A leucine near the end of a helix stands out on this target, a SpoVG family protein from Nitrobacteraceae. It lies near an exposed strand edge, where an 83-residue minibinder pairs a strand of its own.

Target: MKITALEIIADPKPWRTGGDTLIAKFNVEYAGLRITNCLLIRVSRGFLLAQLPRGTGRDEGKRLIEIIDPEIRKALAESAYQAFTMLGGTEQTA

Starting binder: ERWYAIARLPDSPEPVLIRFPDEREARARFRRYRRNARRNGANVYALLSAEELEGLDFDGPSWSELTLAAAARLERRFLREDQ

In silico complex, binder last:
């Protein structure tokens, strides 16, 4: 599992009061697939969530691909977060 | 128009592209990201426009090959300037 691109959100804030916070966008290569525009999210209860990109056009907002193995979902979020922190990402405004 | 930096993480043979929404954000954040990366055993050593990055891919290689070619060129220039 390899992170190939990362966009760190400069001033991450919850999208609403008590909501989850988008902290980065990333691309990943795994199992012969390249998946672009994944989201790294800090859930308000404190754990990390990685989301695959959603559909567009007719399928706007739909989850067309899911990772069903919970260990793979966890590894994806952890890999993205490691890159995020190594490159100086922060989740809070100073 | 997006801008990019090239980073190398310590346990990965392949570089990572840092994406910025525009040139202003890239220039404002580049030195801090490089400094923080070096503290964590990584390196950030190139800042490129999307046009410069695209210009390195004239044979249509994969994302990894394009990133490696750009990294190699800029790493070589970076080492000379370190003198």

At the start, binder L17 and R19 make backbone hydrogen bonds to the target's strand at T4 and L6, while binder L9 and I18 rest against target L87. All structures and changes in binding here come from computational prediction, not measurement. Substitutions are always in the binder, and each trial modifies the template, meaning the best design so far.

## Trial 1: V16I+A72R+E75L

V16, on the pairing strand, contacts target A5, while A72 and E75 in helix 3 have no lasting partners. The combination is expected to enhance affinity and becomes the template. I16 reaches target I3 as well as A5, plausibly burying more nonpolar surface, though R72 lands near the like-charged target K2. Binder N40 also gains a hydrogen bond to the backbone of target T85, and E65 a salt bridge to target R34.

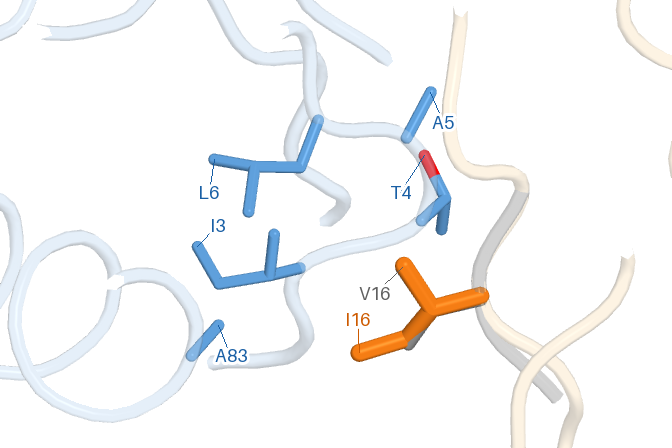
V16I beside target I3, T4, A5, L6 and A83, with the old side chain gray, the new one orange and target residues blue. Each close-up shows one of several predicted models, with close polar atoms joined by dashes; a bond that most other predictions lack is treated as absent in the text.

## Trial 2: R29N+L68V+R72Y

R29 hydrogen-bonds to the backbone of target I8 and contacts A10, L68 leans on target T4, and R72 is near target K2. The variant scores level with the template, which stays. N29 and V68 only graze their partners, and N40 loses its bond to target M86. Removing the charge repulsion at 72 may offset these losses.

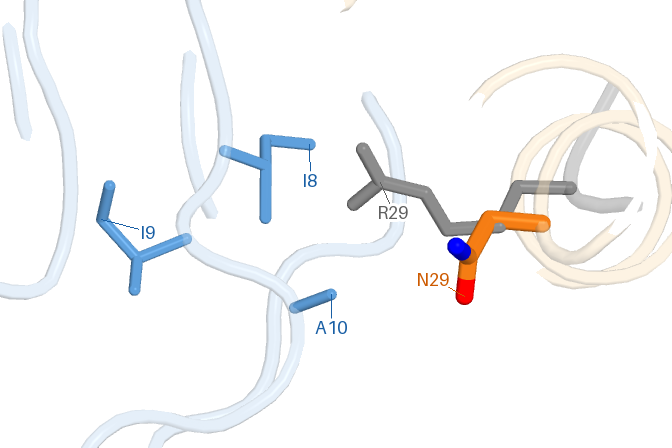
R29N near target I8, I9 and A10.

## Trial 3: A7G+E14D+F58L

A7 brushes target L87, E14 lies against target K2, and F58 is off the interface. The result is a predicted gain, and all three carry forward. D14 adds a salt bridge to target K2, the likeliest explanation since contacts at 7 and 58 are unchanged.

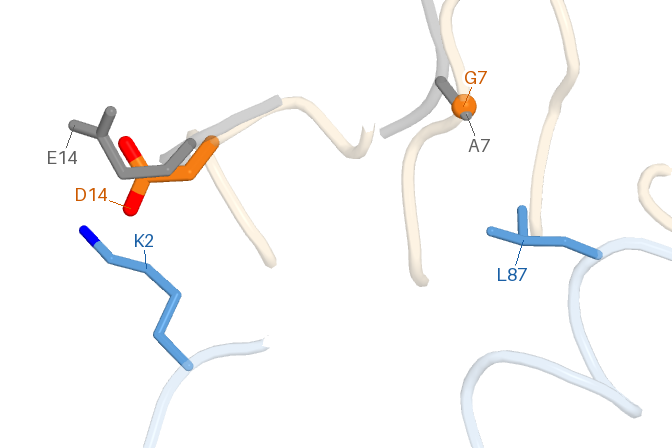
E14D and A7G with target K2 and L87.

## Trial 4: L17I+Y33K+V44A

L17 pairs with target T4 and L6 and covers A5, Y33 rests on target I8, and V44 skims target L87. This variant scores far below the template, with no reliable binding pose. Lysine is a poor replacement for an aromatic ring on a hydrophobic patch, and the other changes may disturb packing in the sheet.

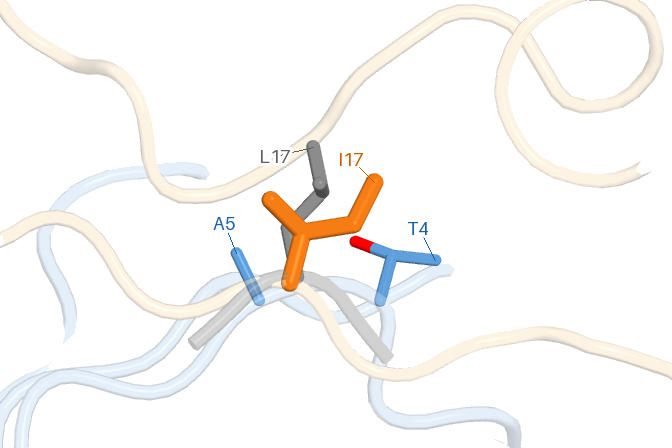
L17I overlaid on the earlier pose, with target T4 and A5.

## Trial 5: I16R+A37V+L68R

I16 contacts target I3, A5 and L87, A37 meets target L87, and L68 meets target T4. The set is predicted to destabilize the complex severely, leaving its arrangement uncertain. Arginine at 16 would put a charge among nonpolar groups, and valine may crowd position 37.

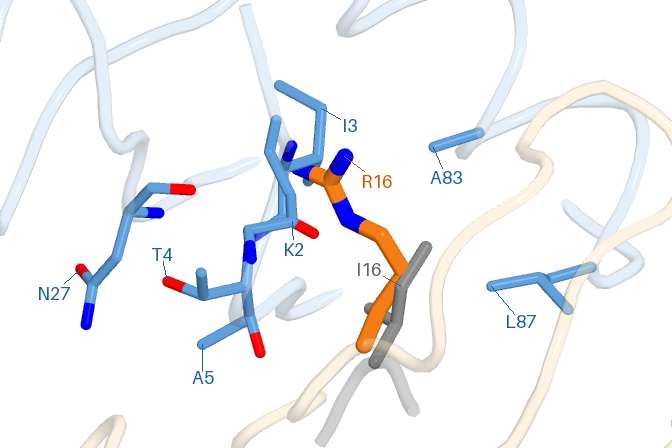
I16R overlaid on the earlier pose, among target K2, I3, T4, A5, N27, A83 and L87.

## Trial 6: N43E

N43, on strand 3, has only glancing contact with target L87. Predicted affinity holds steady, and the substitution is not kept. E43 is just as peripheral, and its charge finds no partner.

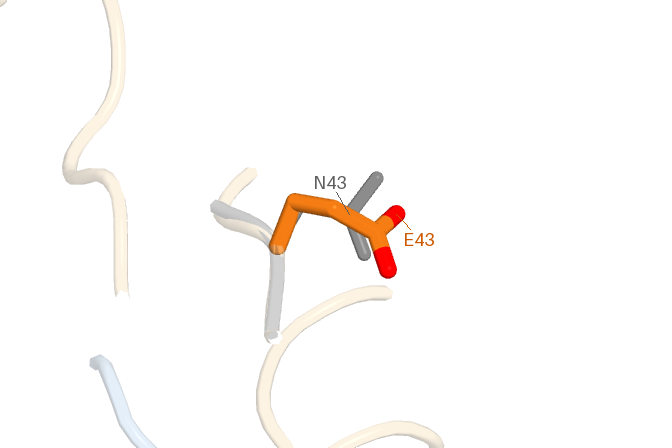
N43E, with no target residue close enough to draw.

## Trial 7: N36A

N36, in helix 1, now just brushes target M86 and G88. The alanine variant is expected to be a stronger binder and becomes the template. Its contacts are equally faint, so they don't explain the gain. Alanine's greater preference for helices may steady this segment.

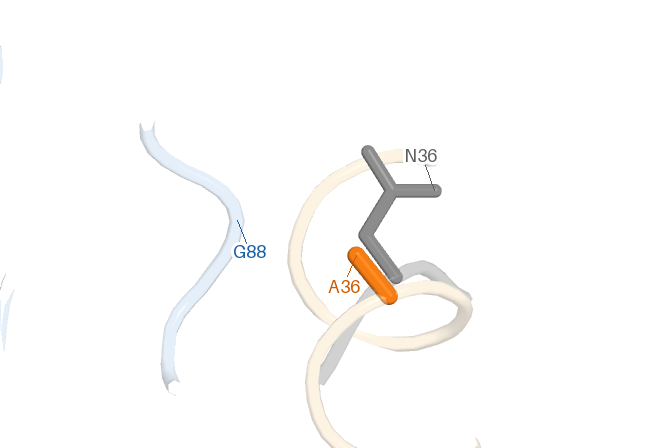
N36A beside target G88.

## Trial 8: R2N+I16F+R29F

Binder R2 grazes target E7, I16 sits among target I3, A5 and L87, and R29 contacts target A10. A large predicted loss follows, without a trustworthy pose. Phenylalanine may be too bulky at 16, though the two lost arginines could also contribute.

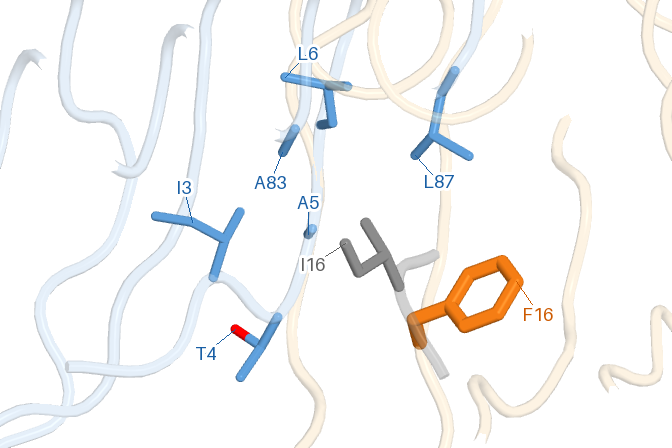
I16F overlaid on the earlier pose, with target I3, T4, A5, L6, A83 and L87.

## Trial 9: P61K

P61 is in a loop with no regular target contact. The variant scores about the same, so the template stands. K61 finds no partner either.

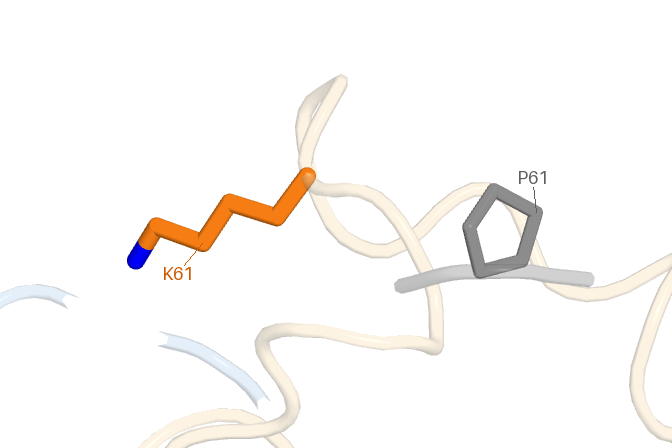
P61K, with the old binder overlaid on the new pose and no target residue near enough to draw.

## Trial 10: D14T+L17Y+A37Y

D14 forms the salt bridge to target K2, L17 pairs with the target's strand, and A37 contacts target L87. These substitutions are expected to reduce affinity sharply, and no dependable pose emerges. Threonine cannot make the salt bridge, and either tyrosine could overfill its space.

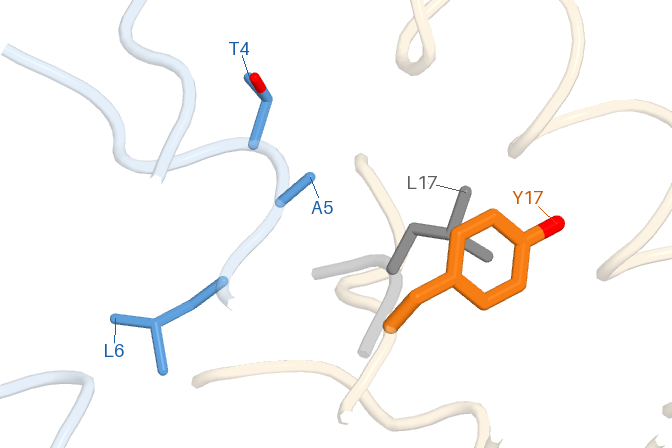
L17Y near target T4, A5 and L6.

## Trial 11: P10I+Y33W+N43F

P10 rests on target M86, Y33 on target I8 and G88, and N43 brushes target L87. The variant scores below the template and is dropped. W33 spreads onto target F84, L87 and G89, and the strand gains contacts, including a backbone bond from R19 to target I8. However, I10 leaves target M86, L9 loses target A83, and L17 no longer covers target A5. The larger ring may shift the binder, trading away useful packing.

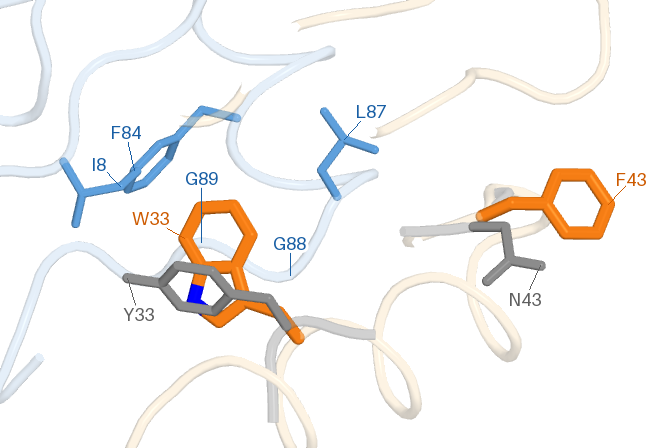
Y33W and N43F with target I8, F84, L87, G88 and G89.

## Trial 12: I18Y+Y33I+A37D

I18 and A37 both contact target L87, and Y33 covers target I8 and G88. This is expected to be a far weaker binder, and it cannot be placed with confidence. Added bulk at 18 and a charge at 37 probably suit the leucine poorly, while isoleucine at 33 has less reach.

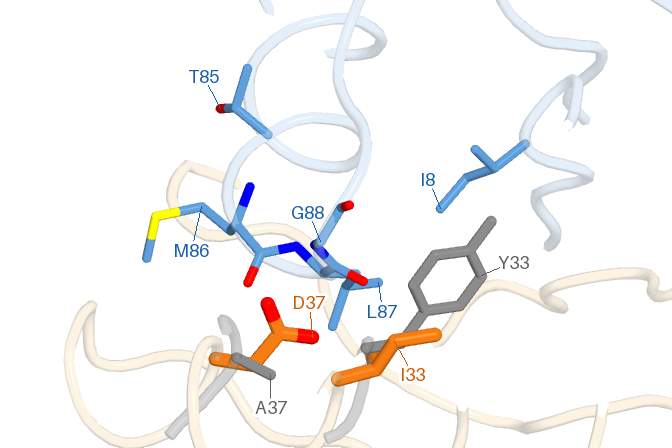
Y33I and A37D overlaid on the earlier pose, with target I8, T85, M86, L87 and G88.

## Trial 13: I18L+W63D+L68D

I18 contacts target L87, W63 lies over target A5 and N27, and L68 over target T4. Together they are predicted to stabilize the complex, giving a new template. L18 reaches target L6 as well as L87, and V44 settles against target L87. Neither aspartate holds a contact, and binder E81 replaces E65 in the salt bridge to target R34. A closer fit around the leucine may outweigh the lost peripheral packing.

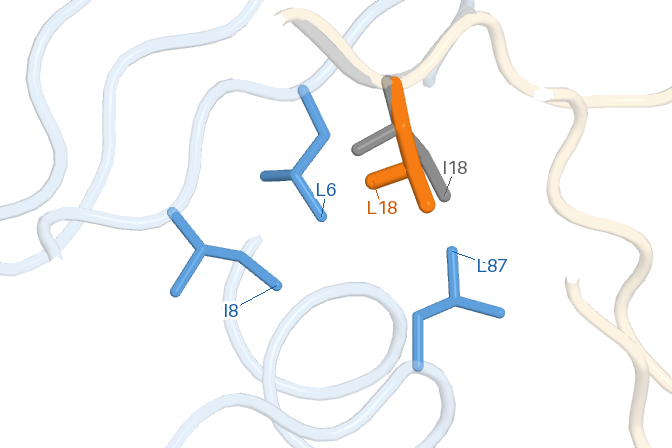
I18L with target L6, I8 and L87.

## Trial 14: D14E+Y33E+A36K

D14 pairs with target K2, Y33 contacts target I8 and G88, and A36 skims target M86 and G88. Predicted affinity falls steeply, and the pose is unresolved. Earlier templates accommodated E14, so the new charges at 33 and 36 are the likelier causes.

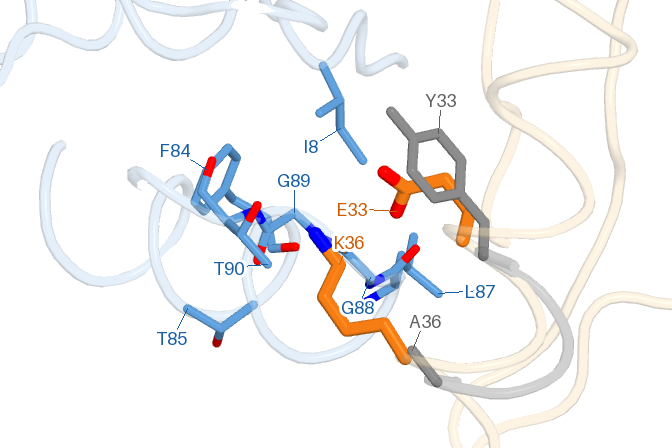
Y33E and A36K overlaid on the earlier pose, with target I8, F84, T85, L87, G88, G89 and T90.

## Trial 15: S12E

S12 is a loop residue without a consistent target partner. The prediction is essentially unchanged, and serine stays. E12 also remains clear of the target.

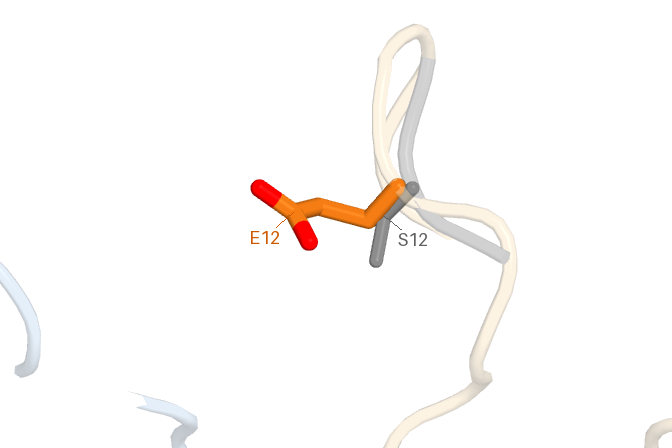
S12E, with no target residue within drawing range.

## Trial 16: D14Y+E25M+L74M

D14 holds its salt bridge to target K2, E25 grazes target A10, and L74 grazes target T4. The variant ties with the template and is not adopted. Y14 still contacts target K2 without the salt bridge, M74 loses contact, and R29 loses its bond to target I8. New packing of M25 against target A10 may compensate.

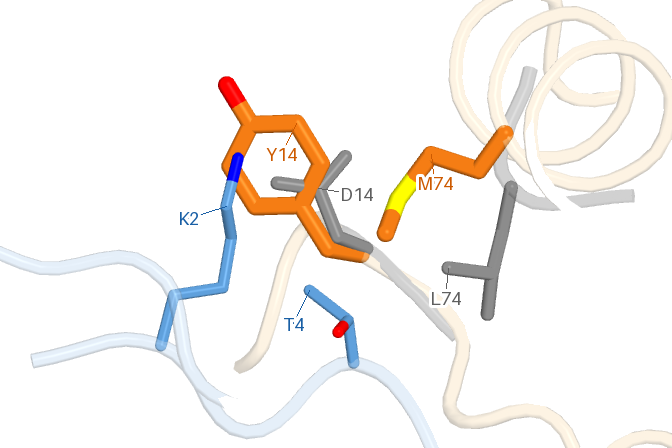
D14Y and L74M with target K2 and T4.

## Trial 17: R29N+A70Q+L74V

R29 bonds to target I8 and contacts A10, A70 has no partner, and L74 brushes target T4. No real change in affinity is predicted, so the template remains. N29 again gives up the hydrogen bond, suggesting it is dispensable, although binder R77 also escapes the like charge of target K2.

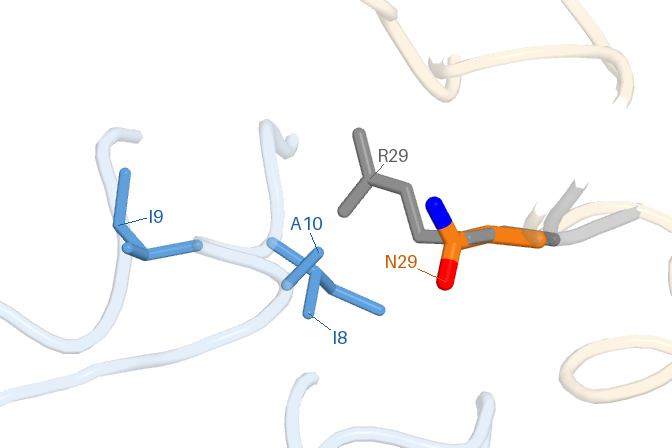
R29N next to target I8, I9 and A10.

## The final design

The best design comes from trial 13 and carries A7G+E14D+V16I+I18L+N36A+F58L+W63D+L68D+A72R+E75L. It scores far above the start, with a confidently predicted interface.

Final binder: ERWYAIGRLPDSPDPILLRFPDEREARARFRRYRRAARRNGANVYALLSAEELEGLDLDGPSDSELTDAAARRLLRRFLREDQ

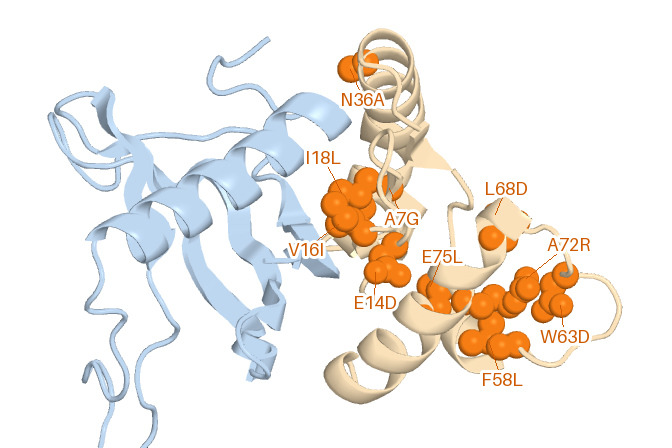
The final complex, with the target pale blue, the binder pale orange and side chains that differ from the start as orange spheres.

## What this target wants

The predictions favor backbone pairing of binder L17 and R19 with target T4 and L6, flanked by medium aliphatic side chains: isoleucine at 16 and leucine at 18. These join binder L9, A37 and V44 around target L87. Binder P10 and N40 hold target M86, Y33 covers target I8, and alanine is preferred to asparagine at 36, the only gain traced to a single substitution.

At the rim, the favored design matches charges: binder D14 to target K2, R19 to target E7, R77 to target E29, and E81 to target R34. The bridge at 14 appears replaceable, and lone substitutions at 12, 43 and 61 make little predicted difference.

The predictions argue against bulky rings at binder 16, 17, 18 and 37, charges at 16, 33 and 37, and replacing Y33 generally. Those substitutions all came in combinations, so they mark a sensitive region without assigning individual blame.